# Editing a minibinder against ribosomal protein S10

One isoleucine in ribosomal protein S10 from Nitzschia meets both a strand and a helix of our starting design, an 84-residue minibinder. Every structure and binding outcome here is computed, and none is backed by experiment.

Target sequence: MNFKKIKIKLEAFEYSALYLSEKKFINTILKNSLILARLSIINLPVEKKIYCVLRSPHTDKDSREHFEMKKHKKIIYIFYKSNLSIINLLQNTDLKPGVSCSIESF

Starting binder: DEEEEPLVLLIVSALLQADGELEIVTIIIDEDGEILEETEMEFQVEGDDEEEKEELIEEIIEEVYEMVEERYEEIEEELREKLQ

Predicted complex (target, then binder):
Amino acid sequence: MNFKKIKIKLEAFEYSALYLSEKKFINTILKNSLILARLSIINLPVEKKIYCVLRSPHTDKDSREHFEMKKHKKIIYIFYKSNLSIINLLQNTDLKPGVSCSIESF
Amino acid sequence: DEEEEPLVLLIVSALLQADGELEIVTIIIDEDGEILEETEMEFQVEGDDEEEKEELIEEIIEEVYEMVEERYEEIEEELREKLQ
């Protein structure tokens, strides 16, 4: 039986939402009878996103605004042996609002 | 459980600091969640490109798995012998 690899990348602007979504994925993985060999959890540094918006010509020429948002990121790798297709289960996992999820199977 | 089902789970937890320090903790746990072995490692990840840094981290994680593979197998073999 071949090992299967799944990469889950989670991103959110609110850490609590990211943390709870991570827990939901981990619980889903552990509750299913998978032959799980490896579990990697990678905490990436906060990405600061700077947004520049231009106001309409109606406002002063110095009306350009900059604001900063902090994007939190985590990656989860799963290596497992199973005939079960867990990717559908992972895709159907309810994430907290504002959480972006990318699931890649190898 | 002689059908080559793992008796232990290898967990790799990584934290990349803003200064590029990658802190890695490897944990081997049994089916009851008891920690059998814990190893700490540190690596440096350089670069300005987020995607390149993510790829480097993935390569480092694979190297870490290779570094601990022998120990992981030794522990699992010992556990299988005790359960017979």
């Amino acid at each position: 039986m071949n090992f299967k690899k799944i990469k889950i990348k989670l991103e959110a602007f609110e850490y609590s939402a990211l943390y709870l979504s991570e827990k939901k994925f981990i619980n889903t993985i552990l509750k299913n009878s998978l032959i799980l060999a490896r579990l990697s959890i990678i905490n990436l540094p906060v990405e600061k996103k700077i947004y520049c918006v231009l106001r309409s010509p109606h406002t002063d020429k110095d009306s350009r605004e900059h604001f900063e948002m902090k994007k939190h990121k985590k990656i989860i790798y799963i290596f497992y042996k199973s005939n079960l297709s867990i990717i559908n289960l992972l895709q159907n996992t309810d994430l907290k609002p504002g959480v972006s999820c990318s699931i890649e199977s190898f | 459980d002689e059908e080559e089902e793992p008796l232990v789970l290898l967990i790799v937890s990584a934290l990349l600091q803003a200064d590029g320090e990658l802190e890695i903790v490897t944990i081997i746990i049994d089916e009851d969640g008891e920690i059998l072995e814990e190893t700490e490692m540190e690596f440096q990840v350089e670069g300005d490109d987020e995607e390149e840094k993510e790829e480097l981290i993935e390569e480092i994680i694979e190297e870490v798995y290779e570094m601990v593979e022998e120990r992981y197998e030794e522990i699992e073999e010992e556990l299988r012998e005790k359960l017979q």

That isoleucine is the target's I42. The binder's first strand pairs with target residues A37 to N43 through backbone hydrogen bonds, while its helix lies across target R38, I42, L44 and Y77. Each variant is compared with its parent, the best design so far. Edits always refer to binder positions.

## V12I + E31K

V12I + E31K is flagged for a predicted affinity gain and becomes the parent. Binder I12 keeps valine's backbone hydrogen bonds to target L39 and I41, and both side chains are beta-branched, which suits a strand. Loop position 31 makes no steady contact before or after, and binder Y65 loses its hydrogen bond to target S40. The contacts do not explain the gain.

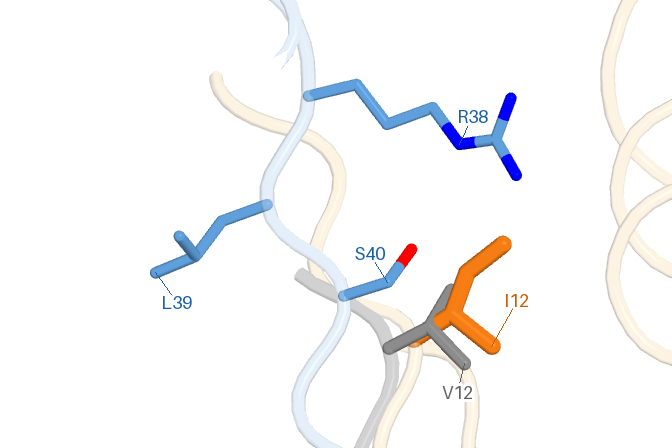
V12I near target R38, L39 and S40, with the old side chain gray, the new one orange and target residues blue. Only one of the repeated predictions is pictured each time, with dashes for its possible hydrogen bonds; the discussion ignores those that don't recur across predictions.

## L9Y + S13I

The L9Y + S13I variant is predicted to bind less avidly than the parent, which stays. No reliable pose emerges. In the parent's strand, L9 rests against target L36, A37 and R38, while S13 grazes target I41 and N43. Both replacements add bulk and may crowd the paired strands.

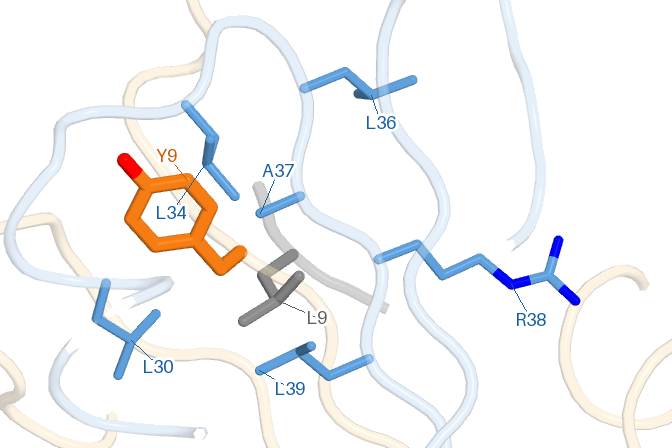
L9Y beside target L30 and L36 to L39.

## E54D + Y65R

E54D + Y65R is predicted to be strongly affinity-reducing and is dropped. The complex cannot be placed with confidence. On the parent's helix, E54 forms a salt bridge with target K9 and touches target L44, and Y65 leans on target R38. Aspartate shortens the reach, while arginine could repel that target arginine. Either might be responsible.

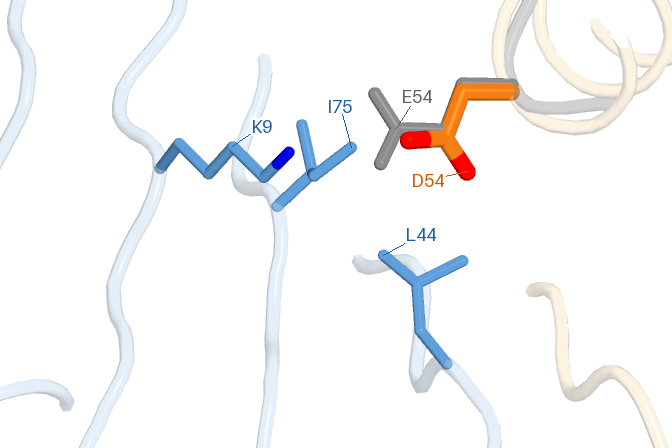
E54D, laid onto the parent's pose, with target K9, L44 and I75.

## E54F

For E54F, the predicted consequence for complex formation is a loss, so the parent stands. The binder gives up its contacts with target K9 and L44, and the ring settles against target I42, I75 and Y77. Binder I11 also gains contact with target L39. Apparently this extra nonpolar contact does not repay what is lost.

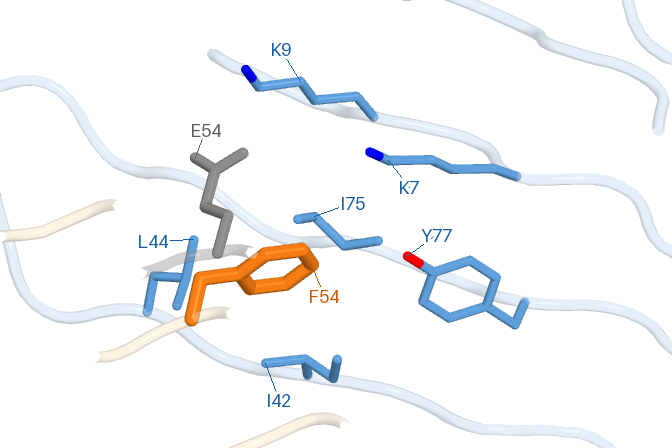
E54F among target K9, I42, L44, I75 and Y77.

## E54I

E54I earns a flag for a computed affinity gain and is carried forward. Isoleucine also gives up the salt bridge to target K9, but it keeps target L44 and adds target I75. The inference is that a compact hydrophobic side chain fits this patch better than a charge or a ring.

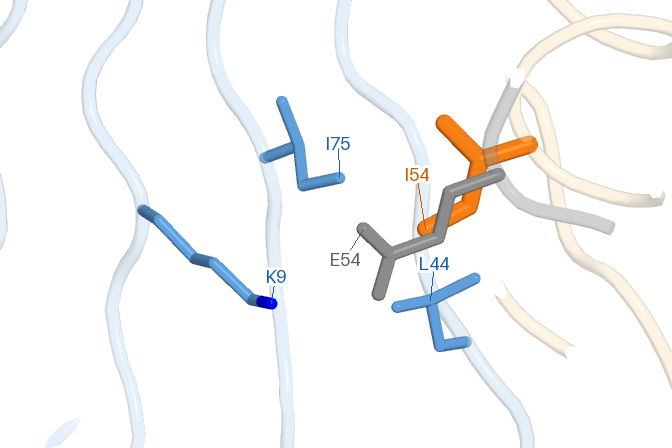
E54I with target K9, L44 and I75.

## L9V + L10W + A14Q

This variant is expected to bind far less avidly than the parent and is discarded. It has no dependable pose. The parent's L9 covers target L36 to R38, its L10 pairs with target L39, and its A14 sits against target I42 while hydrogen bonding to target I41 and N43. Glutamine may not fit where alanine does, but the edits cannot be separated.

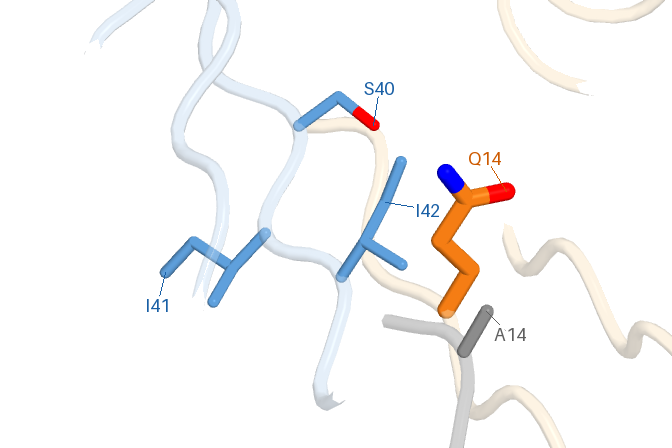
A14Q facing target S40, I41 and I42.

## E4Y

E4Y is annotated as affinity-neutral in the prediction, and the parent is kept. The loop glutamate has no steady partner, and tyrosine only brushes target I35. An aromatic ring presumably offers little with so little surface to cover.

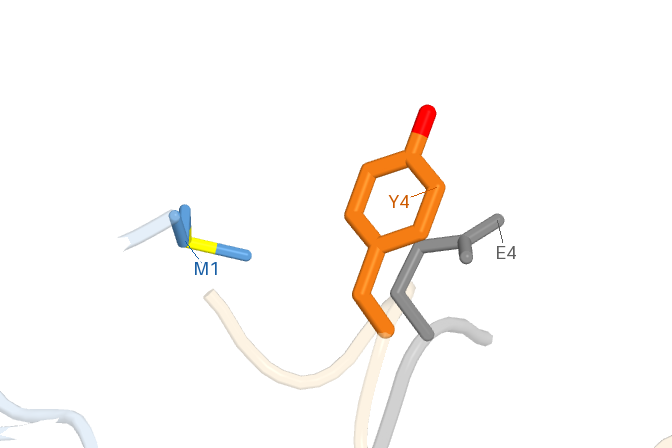
E4Y with target M1.

## A14N + E58L

The computed consequence of A14N + E58L is a large loss, and it is set aside. No convincing pose is found. Asparagine puts a larger, polar group where binder A14 meets target I42. On the helix, leucine cannot make the hydrogen bond that binder E58 forms with target Y77. Crowding at 14 would fit the earlier A14Q variant, though neither isolates it.

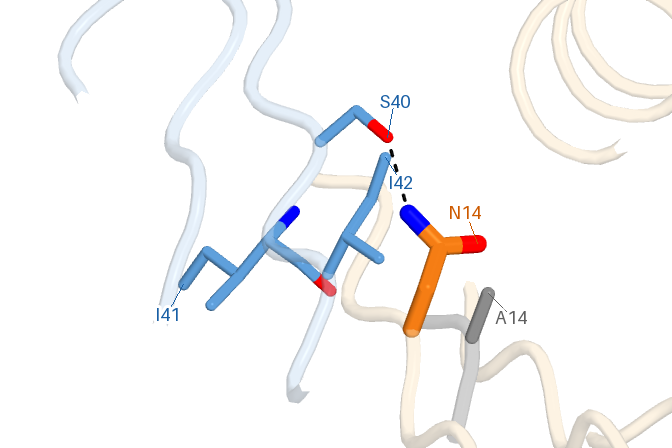
A14N opposite target S40, I41 and I42.

## L15P + E62D

L15P + E62D is flagged for a large predicted affinity loss, leaving the parent in place. The pose is again uncertain. Binder L15 only skims target N43, but proline there could distort the pairing strand. The shorter aspartate may also weaken the salt bridge from helix residue E62 to target R38.

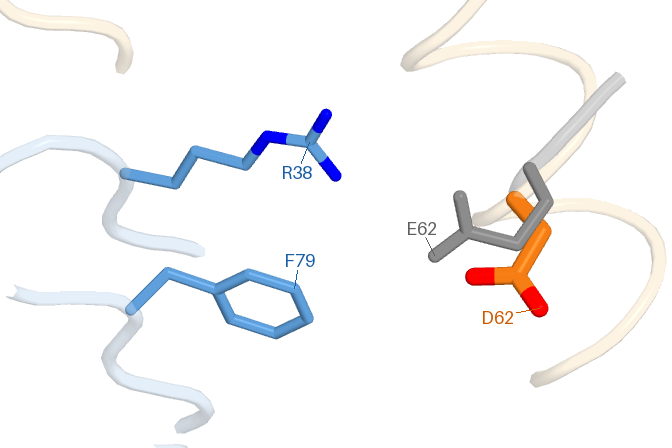
E62D near target R38 and F79.

## I12P + A14G

I12P + A14G is expected to bind less avidly than the parent and is not kept. Proline has no backbone NH, and binder position 12 loses its hydrogen bond to target L39, retaining I41 and now touching S40. Glycine keeps its backbone bonds but loses the packing on target I42. The pose shifts, and binder P6 and L9 lose contacts with target I35, L36 and R38. New salt bridges to target K7 and K9 apparently cannot compensate.

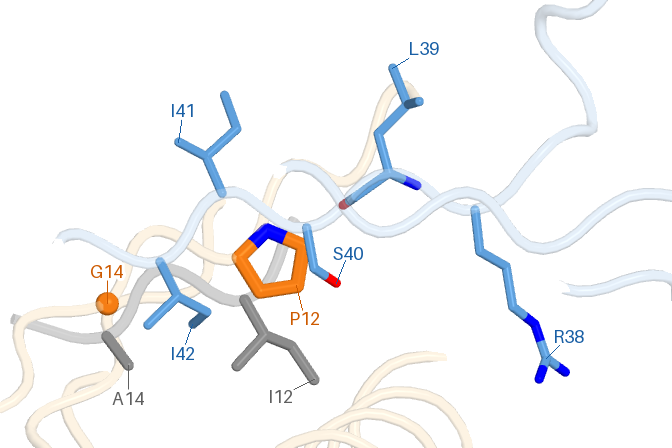
A14G and I12P along target R38 to I42.

## P6S + S13R

P6S + S13R is predicted to be affinity-enhancing and becomes the parent. Binder P6 simply rests on target I35, whereas serine, with its free NH and hydroxyl, hydrogen bonds to the backbone of target L34 and L36. Binder R13 turns a glancing contact into packing on target I41 and a salt bridge with target E22, despite the like charge of target K74 nearby. Binder E3 and E5 also engage target I35 and S33, while A14 loses a hydrogen bond to target N43. Either edit could drive the gain.

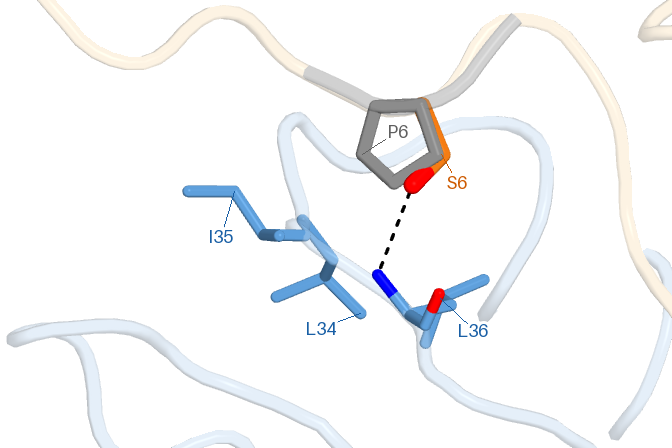
P6S by target L34, I35 and L36, with the old binder laid onto the new pose.

## L10M + L15N + A18E

These edits make no predicted difference to complex formation, so the parent stays. Binder M10 keeps the backbone bond to target L39 but loses leucine's packing on target R38. Binder N15 trades packing on target N43 for a hydrogen bond, and loop residue E18 only grazes target P45, V46 and K48. Binder I11 loses target I41. Small gains and losses may cancel.

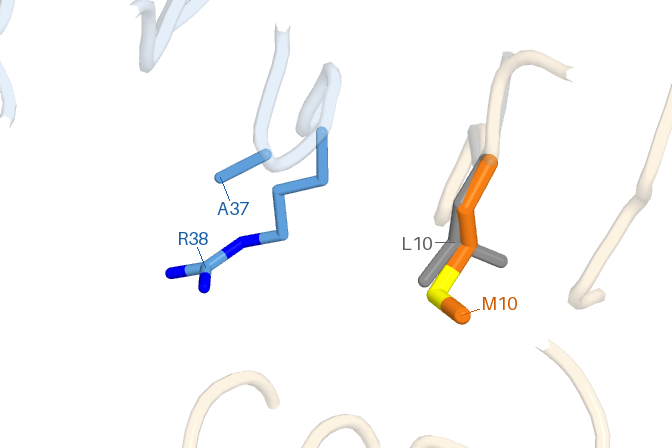
L10M next to target A37 and R38.

## I54E + I61S

I54E + I61S draws a flag for a modelled affinity loss and is dropped. Binder E54 regains the salt bridge to target K9 and still touches target L44 and I75. Serine at 61 loses isoleucine's packing on target S40 and I42. Both edits make the helix face more polar, which probably suits this hydrophobic surface poorly.

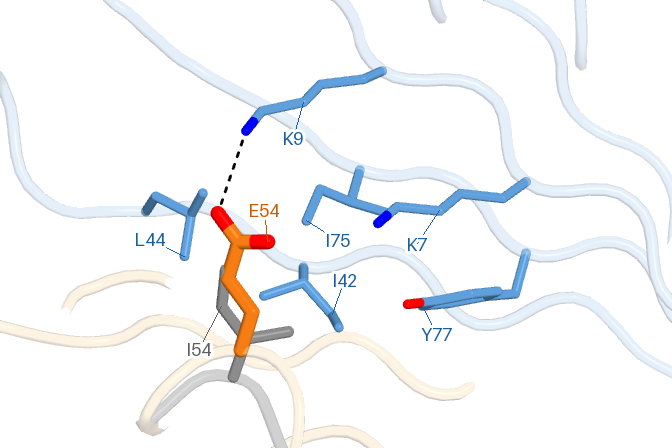
I54E amid target K9, I42, L44, I75 and Y77.

## E5P + E50D + E58L

This variant is predicted to bind more avidly than the parent and replaces it. Binder P5 loses glutamate's hydrogen bond to target S33 but still rests on it, perhaps stiffening the loop. Binder D50 preserves the salt bridge to target K73. Binder L58 exchanges the hydrogen bond with target Y77 for packing on both Y77 and I42, and binder L9 gains target I29. No edit is isolated, but leucine at 58 is evidently tolerated, which casts suspicion on A14N in the earlier pair.

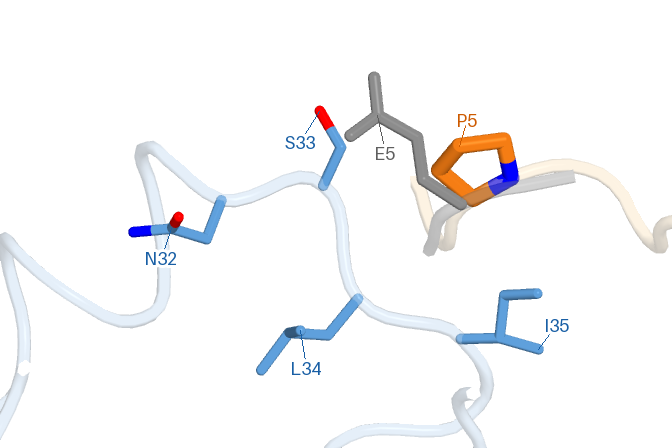
E5P alongside target N32 to I35.

## P5E + I57A

The predicted annotation for P5E + I57A is strongly affinity-reducing, and the parent stands. Binder E5 scarcely reaches target S33, and alanine at 57 loses isoleucine's contact with target I42. Binder S6 loses its backbone bond to target L34, and binder L9 moves from target I29 and L30 to L36. Earlier parents carry E5, so the gap over I42 is a plausible but unproven cause.

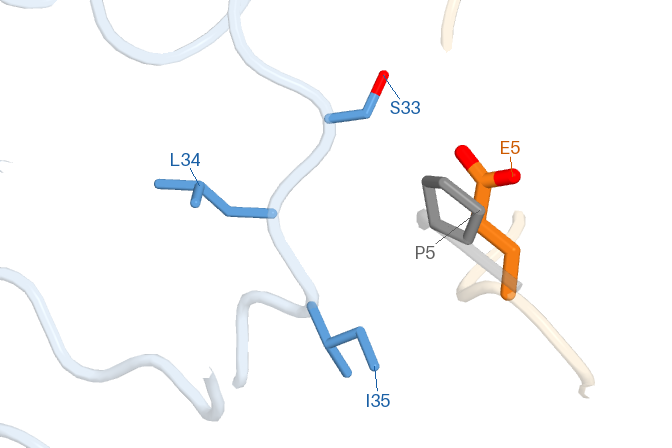
P5E near target S33, L34 and I35.

## I12L + D50Y

For I12L + D50Y, the modelled consequence is a large loss, and neither edit is kept. No trustworthy pose results. Leucine lacks the beta-branching of binder I12, which pairs with target L39 and I41. Tyrosine removes the charge that binder D50 offers target K73. Either change could matter.

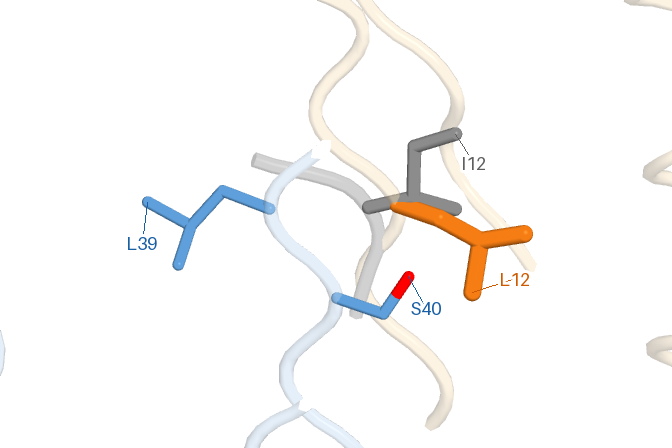
I12L with target L39 and S40.

## L10M + I54E

L10M + I54E is flagged for a predicted affinity loss and is not adopted. Binder M10 again loses packing on target R38. Binder E54 forms salt bridges with target K7 and K9 and keeps I75, but leaves L44. Binder P5, S6 and L9 also lose contacts with target S33, L34 and I29. Since L10M appears in a neutral variant, I54E is the likelier cause, consistent with the predicted gain from E54I alone.

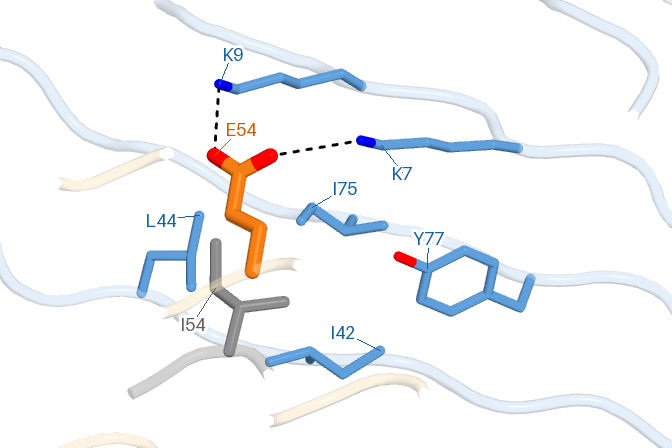
I54E surrounded by target K7, K9, L44, I75 and Y77.

## What this target wants

The best design carries E5P + P6S + V12I + S13R + E31K + E50D + E54I + E58L. It is predicted to bind far better than the start, with a confidently modelled interface.

Final binder: DEEEPSLVLLIIRALLQADGELEIVTIIIDKDGEILEETEMEFQVEGDDDEEKIELILEIIEEVYEMVEERYEEIEEELREKLQ

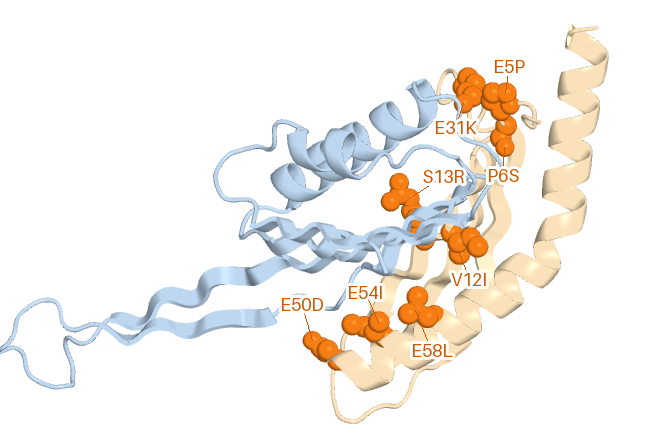
The final complex, with the target pale blue, the binder pale orange and side chains that differ from the start as orange spheres.

The predictions favor an unbroken binder strand, with positions 10, 12, 14 and 16 pairing to target L39, I41 and N43. They favor leucine at 9, a beta-branched residue at 12 and alanine at 14. Before the strand, P5 rests on target S33 and S6 bonds to the target backbone.

On the binder helix, they favor aliphatic side chains at 54, 57, 58 and 61, covering target I42, L44, I75 and Y77, with Y65 on target R38. Complementary charges belong around this core: binder R13 with target E22, D50 with target K73, and E62 with target R38.

The changes to avoid are proline in the pairing strand, larger residues at 14, glutamate or phenylalanine at 54, and truncation at 57 or 61. Only the preference at 54 rests on single edits; the rest is inferred from combinations.